# Antibody Fv mutations against a HicB family antitoxin

A glutamine sits midway along a helical stretch of the target, with lysines and glutamates around it and hydrophobic side chains close by. The target is a type II toxin-antitoxin system HicB family antitoxin, possibly a single domain of it, and the binder is an antibody Fv. All structures and binding changes here come from a model's predictions for each variant, and none is measured.

Target sequence: MKLTVDIHKGEKFFIARVPELGVTTQGKTRQEAKKNLKEAVQLHLESMVEYMIEKGNVKFSNNRVISLSK

Starting Fv: VH: QVQLVQSGAEVKKPGASVKVSCKASGYFFLYRRIHWVRQAPGQGLEWMGYIFPVLDMTEYNQKFKDRVTMTRDTSTSTVYMELSSLRSEDTAVYYCARLRQREGSLDYWGQGTLVTVSS VL: DVVMTQSPLSLPVTLGQPASISCRSSQSADDGNGYNYLHWFQQRPGQSPRRLIYKISNRASGVPDRFSGSGSGTDFTLKISRVEAEDVGVYYCSQNYHNIVTFGGGTKVEIK

In silico complex, binder last:
């Protein structure tokens, strides 16, 4: 999977964003903003999948979705 | 059933490298971080780092940063930990363990792989 | 870096008696969202570690109710209400902080 990273300086903080996931973070430095973005992206992807499994919307076997419901 | 099955024991000489495998089954491999933790004989647990397979994203303990590489093969649901420039103090059992994000904890552990580094 | 300090290092116990293990972290595990990533693992002789308690006080599936966790801030405790022979092993606390995992030094539980 490849994601777009957009980092720019706001008024006080660097703003880091992955538009494909709707994830936005900030940091006092560019590196801090990137680090925060990395953590937020990992959390987002893991939580999204865990939520879908918990609600019974999907089942997984060996990296494949074996059932879907909405 | 969630399983993490590791490769067999290895004996290495100082200065060599070792590559330990961890094959995952019973869950969605791509979207769970797999951590590596080692344990020297008679010692405690030492965290080495993790890989997040879907992004091929890694983070290493600074102690090992220059010597450790973690990779994955998505077609076989397998992660690898390679440790180079081995020393006798790298003799340990190496574990892979899955992080469950909701709980923030290592919920399933592999059986461990003994790596012995001897002259 | 977070440092996790366990005490005691060795804990000889009498069967049927309570046991208590302390874990202190150098930094709070609070992630700012009310979550606390302090966990306990059990390692029986010759086995892989297994998860015992997650997020301070939640027992993992299959863990007997004689195990309980408590604490807040930087001070945490694992208690065994009545020690059984199968409880022999080494117990580790662990903290996740910004994706970095740290372990305590371990507490060896033995039967007297």

Numbering runs sequentially along each chain and follows no antibody scheme. Binder residues carry the prefix VH or VL, and residues without one belong to the target. Each candidate is made from the running best and compared with it. The first running best is the starting Fv, which the model cannot place reliably on the target.

## VH R33F, VH L55V and VL N99Y

Combining VH R33F in CDR-H1, VH L55V in CDR-H2 and VL N99Y in CDR-L3 gives a candidate that ranks lower. It gains aromatic rings and loses a positive charge, but neither it nor its parent has a dependable pose, so contacts cannot explain the drop.

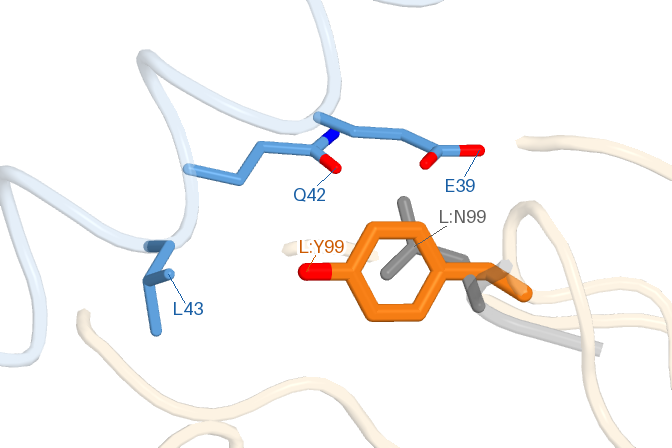
VL N99Y with E39, Q42 and L43; in the close-ups, the old side chain is gray, the new one orange and target residues blue. Dashes in these pictures mark polar contacts in a single prediction; the text counts only contacts that most of the models share.

## VH R33Y and VL H98Y

With VH R33Y and the CDR-L3 mutation VL H98Y, the Fv is predicted to bind worse. Both positions receive a large ring with a hydroxyl group. Placement stays uncertain, and neither tyrosine can be singled out as the cause.

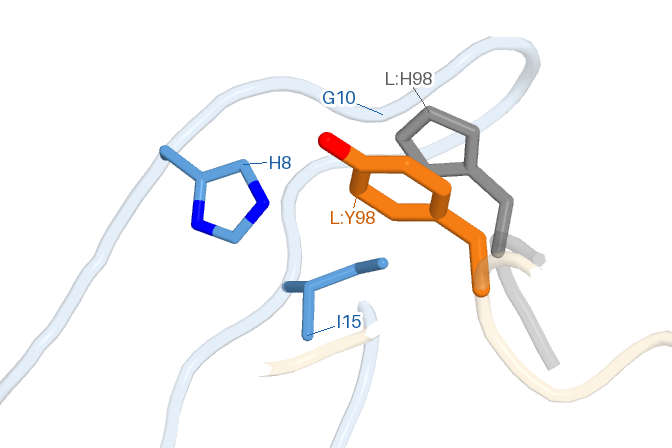
VL H98Y with H8, G10 and I15, the old binder overlaid on the new pose.

## VH Y27E and VH R102L

VH Y27E in CDR-H1 and VH R102L in CDR-H3 leave the ranking essentially unchanged. Together they make the loops more negative, without settling the Fv on the target. The starting design remains the running best.

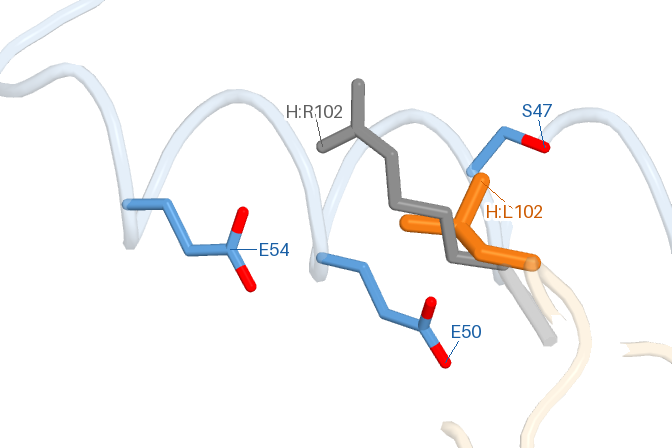
VH R102L with S47, E50 and E54.

## VH R33E and VH L55K

The pair VH R33E and VH L55K ranks lower. One mutation reverses a charge and the other puts a charge in place of a hydrophobic side chain, again with no trustworthy contacts to interpret.

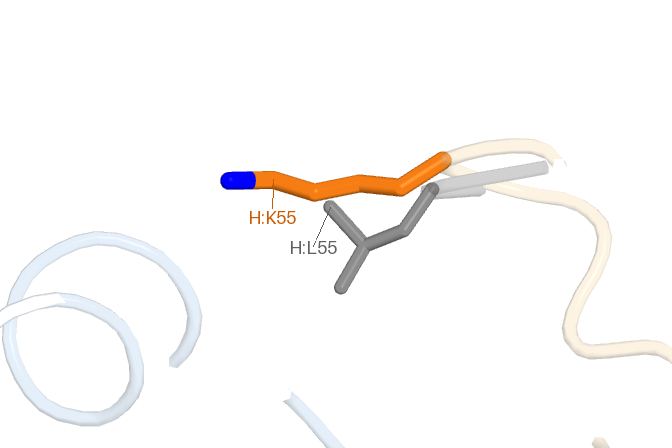
VH L55K, the old binder overlaid on the new pose, with no target residue near enough to draw.

## VH R33K

VH R33K alone is predicted to bind far better and becomes the running best. The Fv now has a well-defined pose, in which VH K33 hydrogen-bonds to Q42 and lies against it. Lysine keeps the charge of arginine but ends in a compact amino group, which may fit beside the helix more easily than a broad guanidinium. A need for a slim, positive side chain would also fit the earlier phenylalanine, tyrosine and glutamate results, although each came with other mutations.

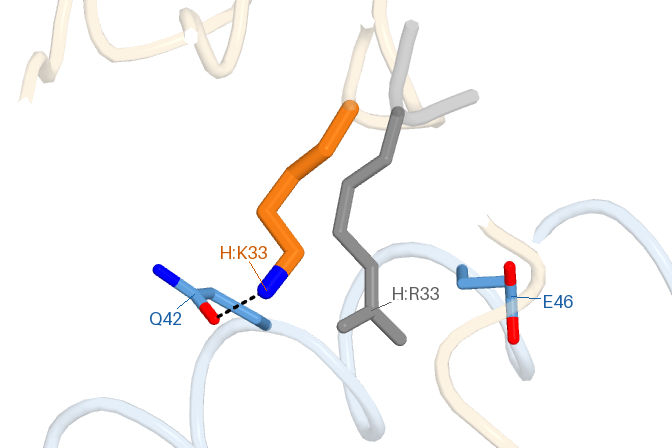
VH R33K with Q42 and E46.

## VH R32N, VH V54I and VH Q101I

A candidate carrying VH R32N, VH V54I and VH Q101I ranks far lower, and the pose becomes unreliable. In the running best, VH R32 forms salt bridges with E46 and E50, while VH V54 only grazes M1 and L45. VH Q101 hydrogen-bonds to Q42 and the E39 backbone, rests on Q42 and L43, and has a backbone hydrogen bond with E46. Asparagine cannot form salt bridges and isoleucine has no polar side-chain group, so lost polar contacts are a plausible cause, though the mutations cannot be separated.

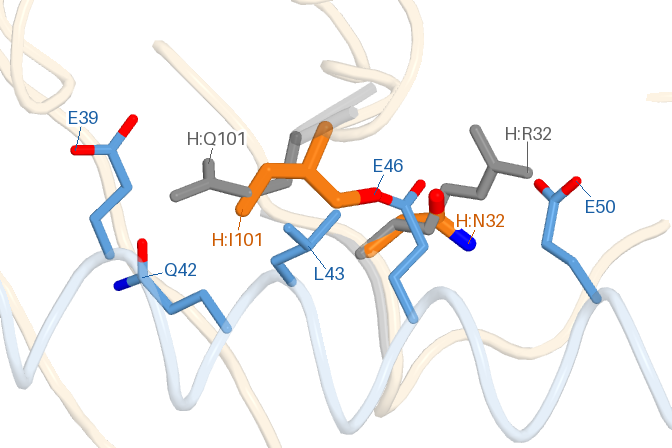
VH Q101I and VH R32N with E39, Q42, L43, E46 and E50.

## VH Y27V and VH R102Q

VH Y27V with VH R102Q ranks higher, and both are carried forward. VH Y27 makes a backbone-to-backbone hydrogen bond with N62, whereas the valine packs against F60. Its neighbor VH F28 moves from F60 and N63 to E50 and I53. VH Q102 keeps the arginine's contact with L43 and backbone hydrogen bond with E46, but gives up the S47 hydrogen bond and E50 salt bridge. The gain may come from the rearranged hydrophobic packing of CDR-H1, and it suggests that a charge at VH 102 is dispensable.

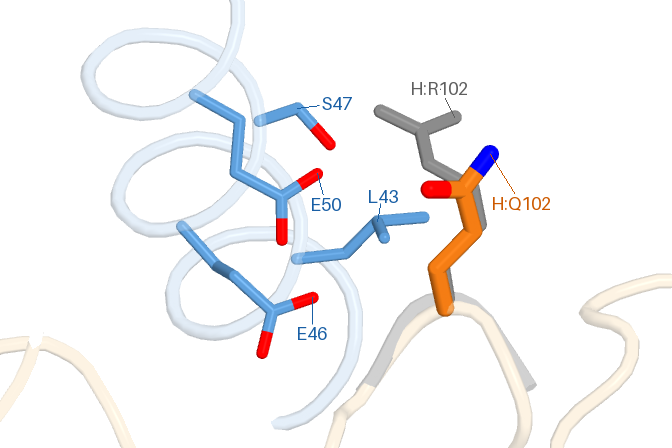
VH R102Q with L43, E46, S47 and E50.

## VH R32F and VH L99D

Introducing VH R32F and VH L99D yields a candidate predicted to bind far worse, with no reliable placement. Before the change, VH R32 lies against E46 and pairs with both E46 and E50, and VH L99 in CDR-H3 just reaches E46. Removing a positive charge while adding a negative one near these glutamates could turn attraction into repulsion.

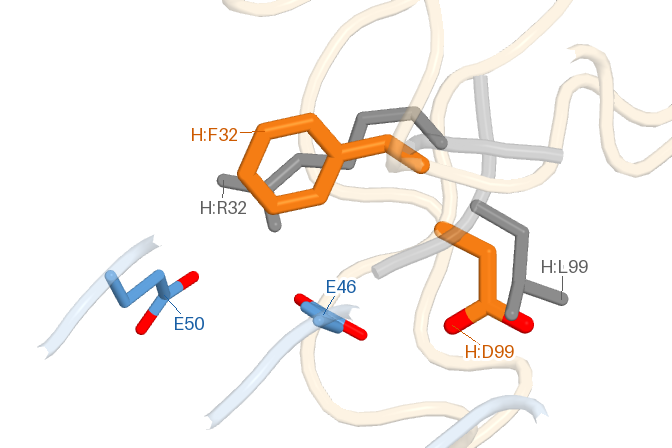
VH R32F and VH L99D with E46 and E50.

## VH R32Y, VH M57S and VH L99W

Together, VH R32Y, VH M57S and VH L99W are predicted to bind better, making a new running best with a shifted pose. VH Y32 replaces the arginine's salt bridges with packing on Q42 and E46. In CDR-H2, VH S57 hydrogen-bonds to K38, where the methionine rests on Q42. VH W99 makes a backbone hydrogen bond with Q42, in place of the leucine's marginal contact with E46.

In the new pose, VH F28 leaves E50 and I53 for F60 and V65, VH Y31 gains M1, and VH K33 stops packing on Q42 while still hydrogen-bonding to it. Better seating on the hydrophobic surface may contribute, but no single mutation can take the credit. Since an aromatic ring is accepted at VH 32, the loss of arginine alone probably does not explain the earlier drops.

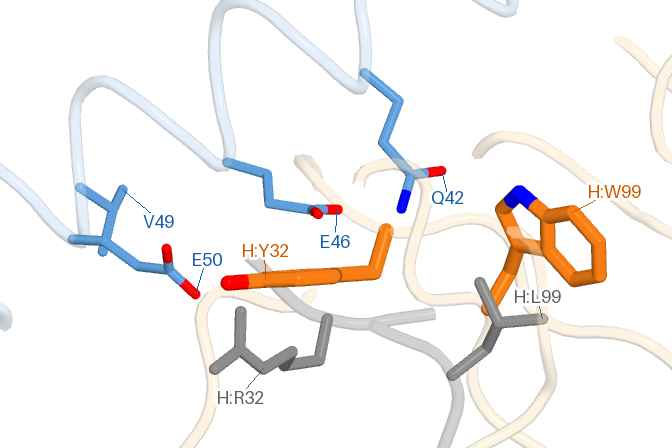
VH R32Y and VH L99W with Q42, E46, V49 and E50.

## VH K33Q and VH L55F

The candidate with VH K33Q and VH L55F ranks lower. Glutamine retains the hydrogen bonds with Q42 and packs on it, but loses the lysine's packing on K38 and hydrogen bond to its backbone. VH F55 extends the leucine's contact with L3 to V5, K38 and V41. Elsewhere, salt bridges disappear between VH E59 and K35 and between VH R100 and E46. The wider hydrophobic contact apparently does not offset the polar losses, though either mutation could be responsible.

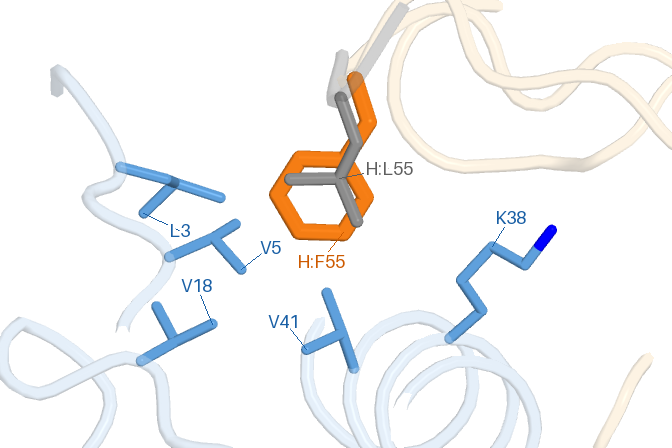
VH L55F with L3, V5, V18, K38 and V41.

## VH F28R

VH F28R, on its own, is predicted to bind far worse. The phenylalanine sits on V49, F60 and V65, a hydrophobic patch formed by helix and strand residues. Arginine leaves this patch and packs only on I53, probably because its charged tip is poorly suited to such a nonpolar surface.

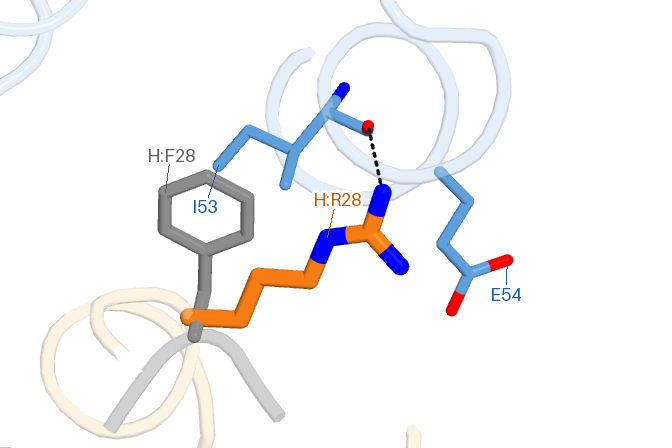
VH F28R with I53 and E54, the old binder overlaid on the new pose.

## VH F29D

Predicted binding is about the same with VH F29D, which is not kept. The phenylalanine has no consistent target contact, while the aspartate forms a salt bridge with R64. VH V27 also gains a backbone hydrogen bond with V65 and packing on S67 and L68. However, VH F28 loses F60 and VH Q102 loses a hydrogen bond to S47, so gains and losses may cancel.

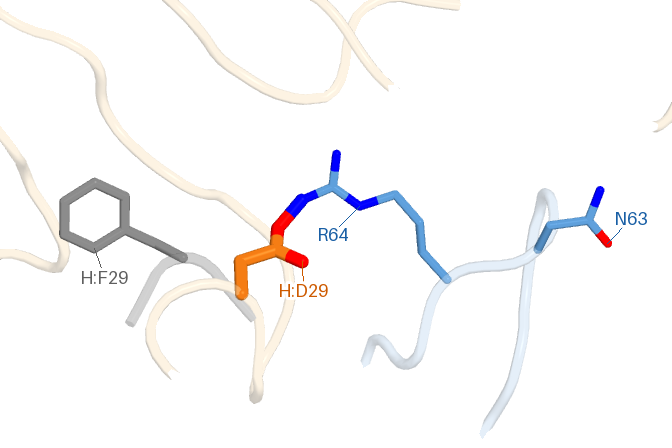
VH F29D with N63 and R64.

## VH F28I and VL N99Q

VH F28I plus VL N99Q ranks level with the running best, which stays in place. Isoleucine still covers V49 and F60 but misses V65, and VL Q99 rests on E39 as the asparagine does. The VH R100 salt bridge with E46 and the packing of VL H98 on E39 are lost at no evident net cost. Set beside the arginine result, this suggests that hydrophobicity matters more than aromaticity at VH 28.

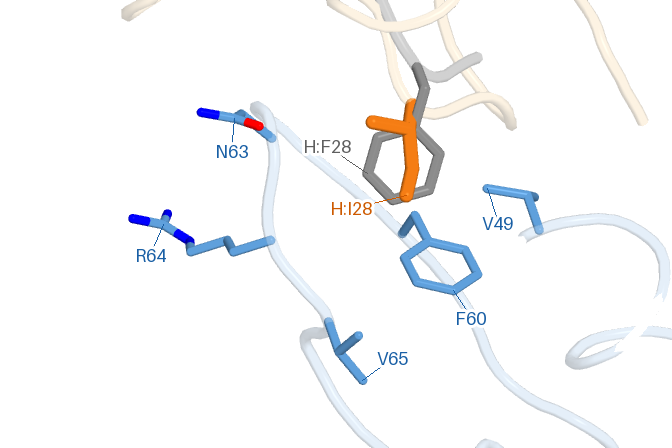
VH F28I with V49, F60, N63, R64 and V65.

## VH Y31S

The single mutation VH Y31S ranks lower. This CDR-H1 tyrosine packs against M1, L45 and V49, whereas serine only brushes Q42, L45 and V49. The small side chain presumably leaves this hydrophobic surface poorly covered.

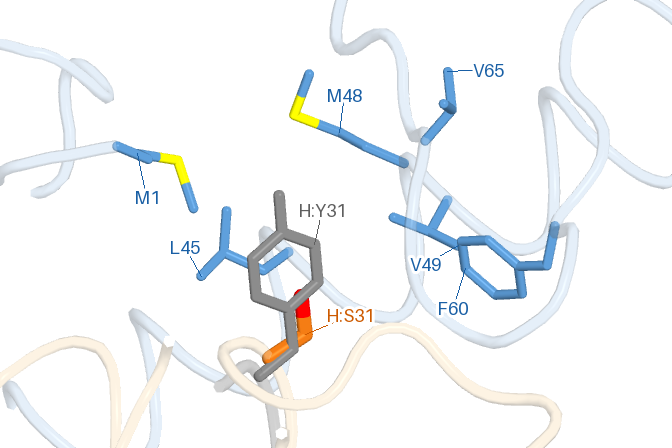
VH Y31S with M1, L45, M48, V49, F60 and V65.

## VH Y31N and VH Y50R

With VH Y31N and VH Y50R, the Fv is predicted to bind far worse and loses its well-defined pose. Asparagine, like serine, is a small polar substitute for the ring on M1, L45 and V49. VH Y50 in CDR-H2 hydrogen-bonds to K38, and an arginine there could repel that lysine. Both effects may contribute.

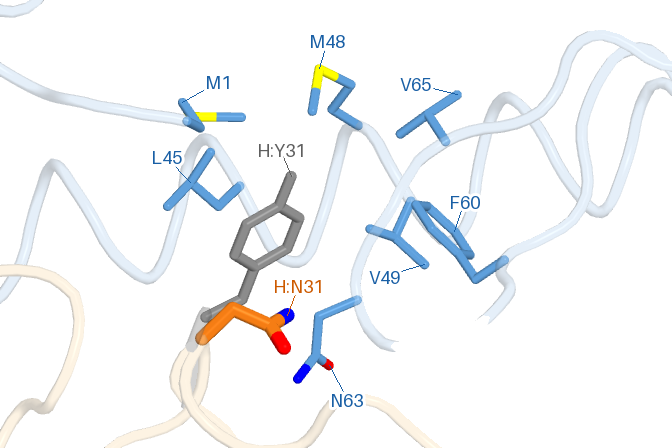
VH Y31N with M1, L45, M48, V49, F60, N63 and V65, the variant overlaid on the earlier design's pose.

## The best design and what the target wants

The best design carries VH Y27V, R32Y, R33K, M57S, L99W and R102Q, with VL unchanged. It ranks far higher than the start, and its interface is predicted with confidence.

Final Fv: VH: QVQLVQSGAEVKKPGASVKVSCKASGVFFLYYKIHWVRQAPGQGLEWMGYIFPVLDSTEYNQKFKDRVTMTRDTSTSTVYMELSSLRSEDTAVYYCARWRQQEGSLDYWGQGTLVTVSS VL: DVVMTQSPLSLPVTLGQPASISCRSSQSADDGNGYNYLHWFQQRPGQSPRRLIYKISNRASGVPDRFSGSGSGTDFTLKISRVEAEDVGVYYCSQNYHNIVTFGGGTKVEIK

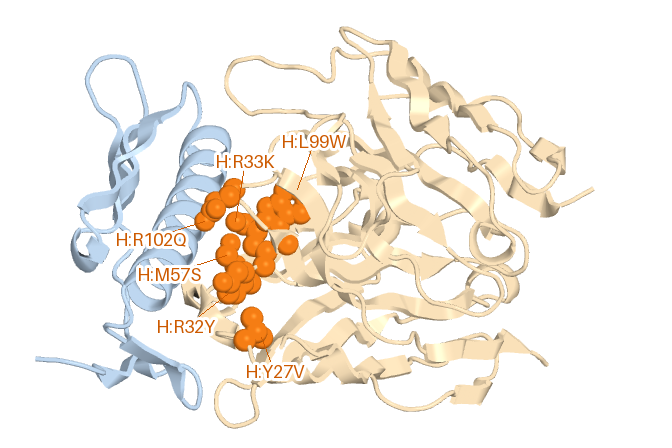
The whole final complex, with the target pale blue, the binder pale orange and side chains that differ from the start as orange spheres.

The predictions favor a binder that surrounds Q42 and covers the neighboring hydrophobic patch. The clearest preferences are lysine at VH 33, hydrogen-bonding to Q42 and the K38 backbone; phenylalanine or isoleucine at VH 28, on V49 and F60; and a large ring such as tyrosine at VH 31, on M1, L45 and V49.

Other positions are supported by modelled contacts or combined mutations. VH Y32, VH F52, VH W99 and VH Q101 gather around Q42, while aliphatic VH V54 and VH L55 cover L3. The basic end of the helix takes hydroxyl groups and an acid, with VH Y50 and VH S57 at K38 and VH E59 at K35 and K38. The acidic part takes positive or polar side chains, with VH R100 and VH Q102 at E46 and E50, and VL H98 and VL N99 at E39.

The predictions argue against replacing lysine at VH 33, putting arginine at VH 28 or using a small polar residue at VH 31. Less directly, they discourage like charges at VH 99 near E46 or at VH 50 near K38, and the removal of hydrogen-bonding groups at VH 101.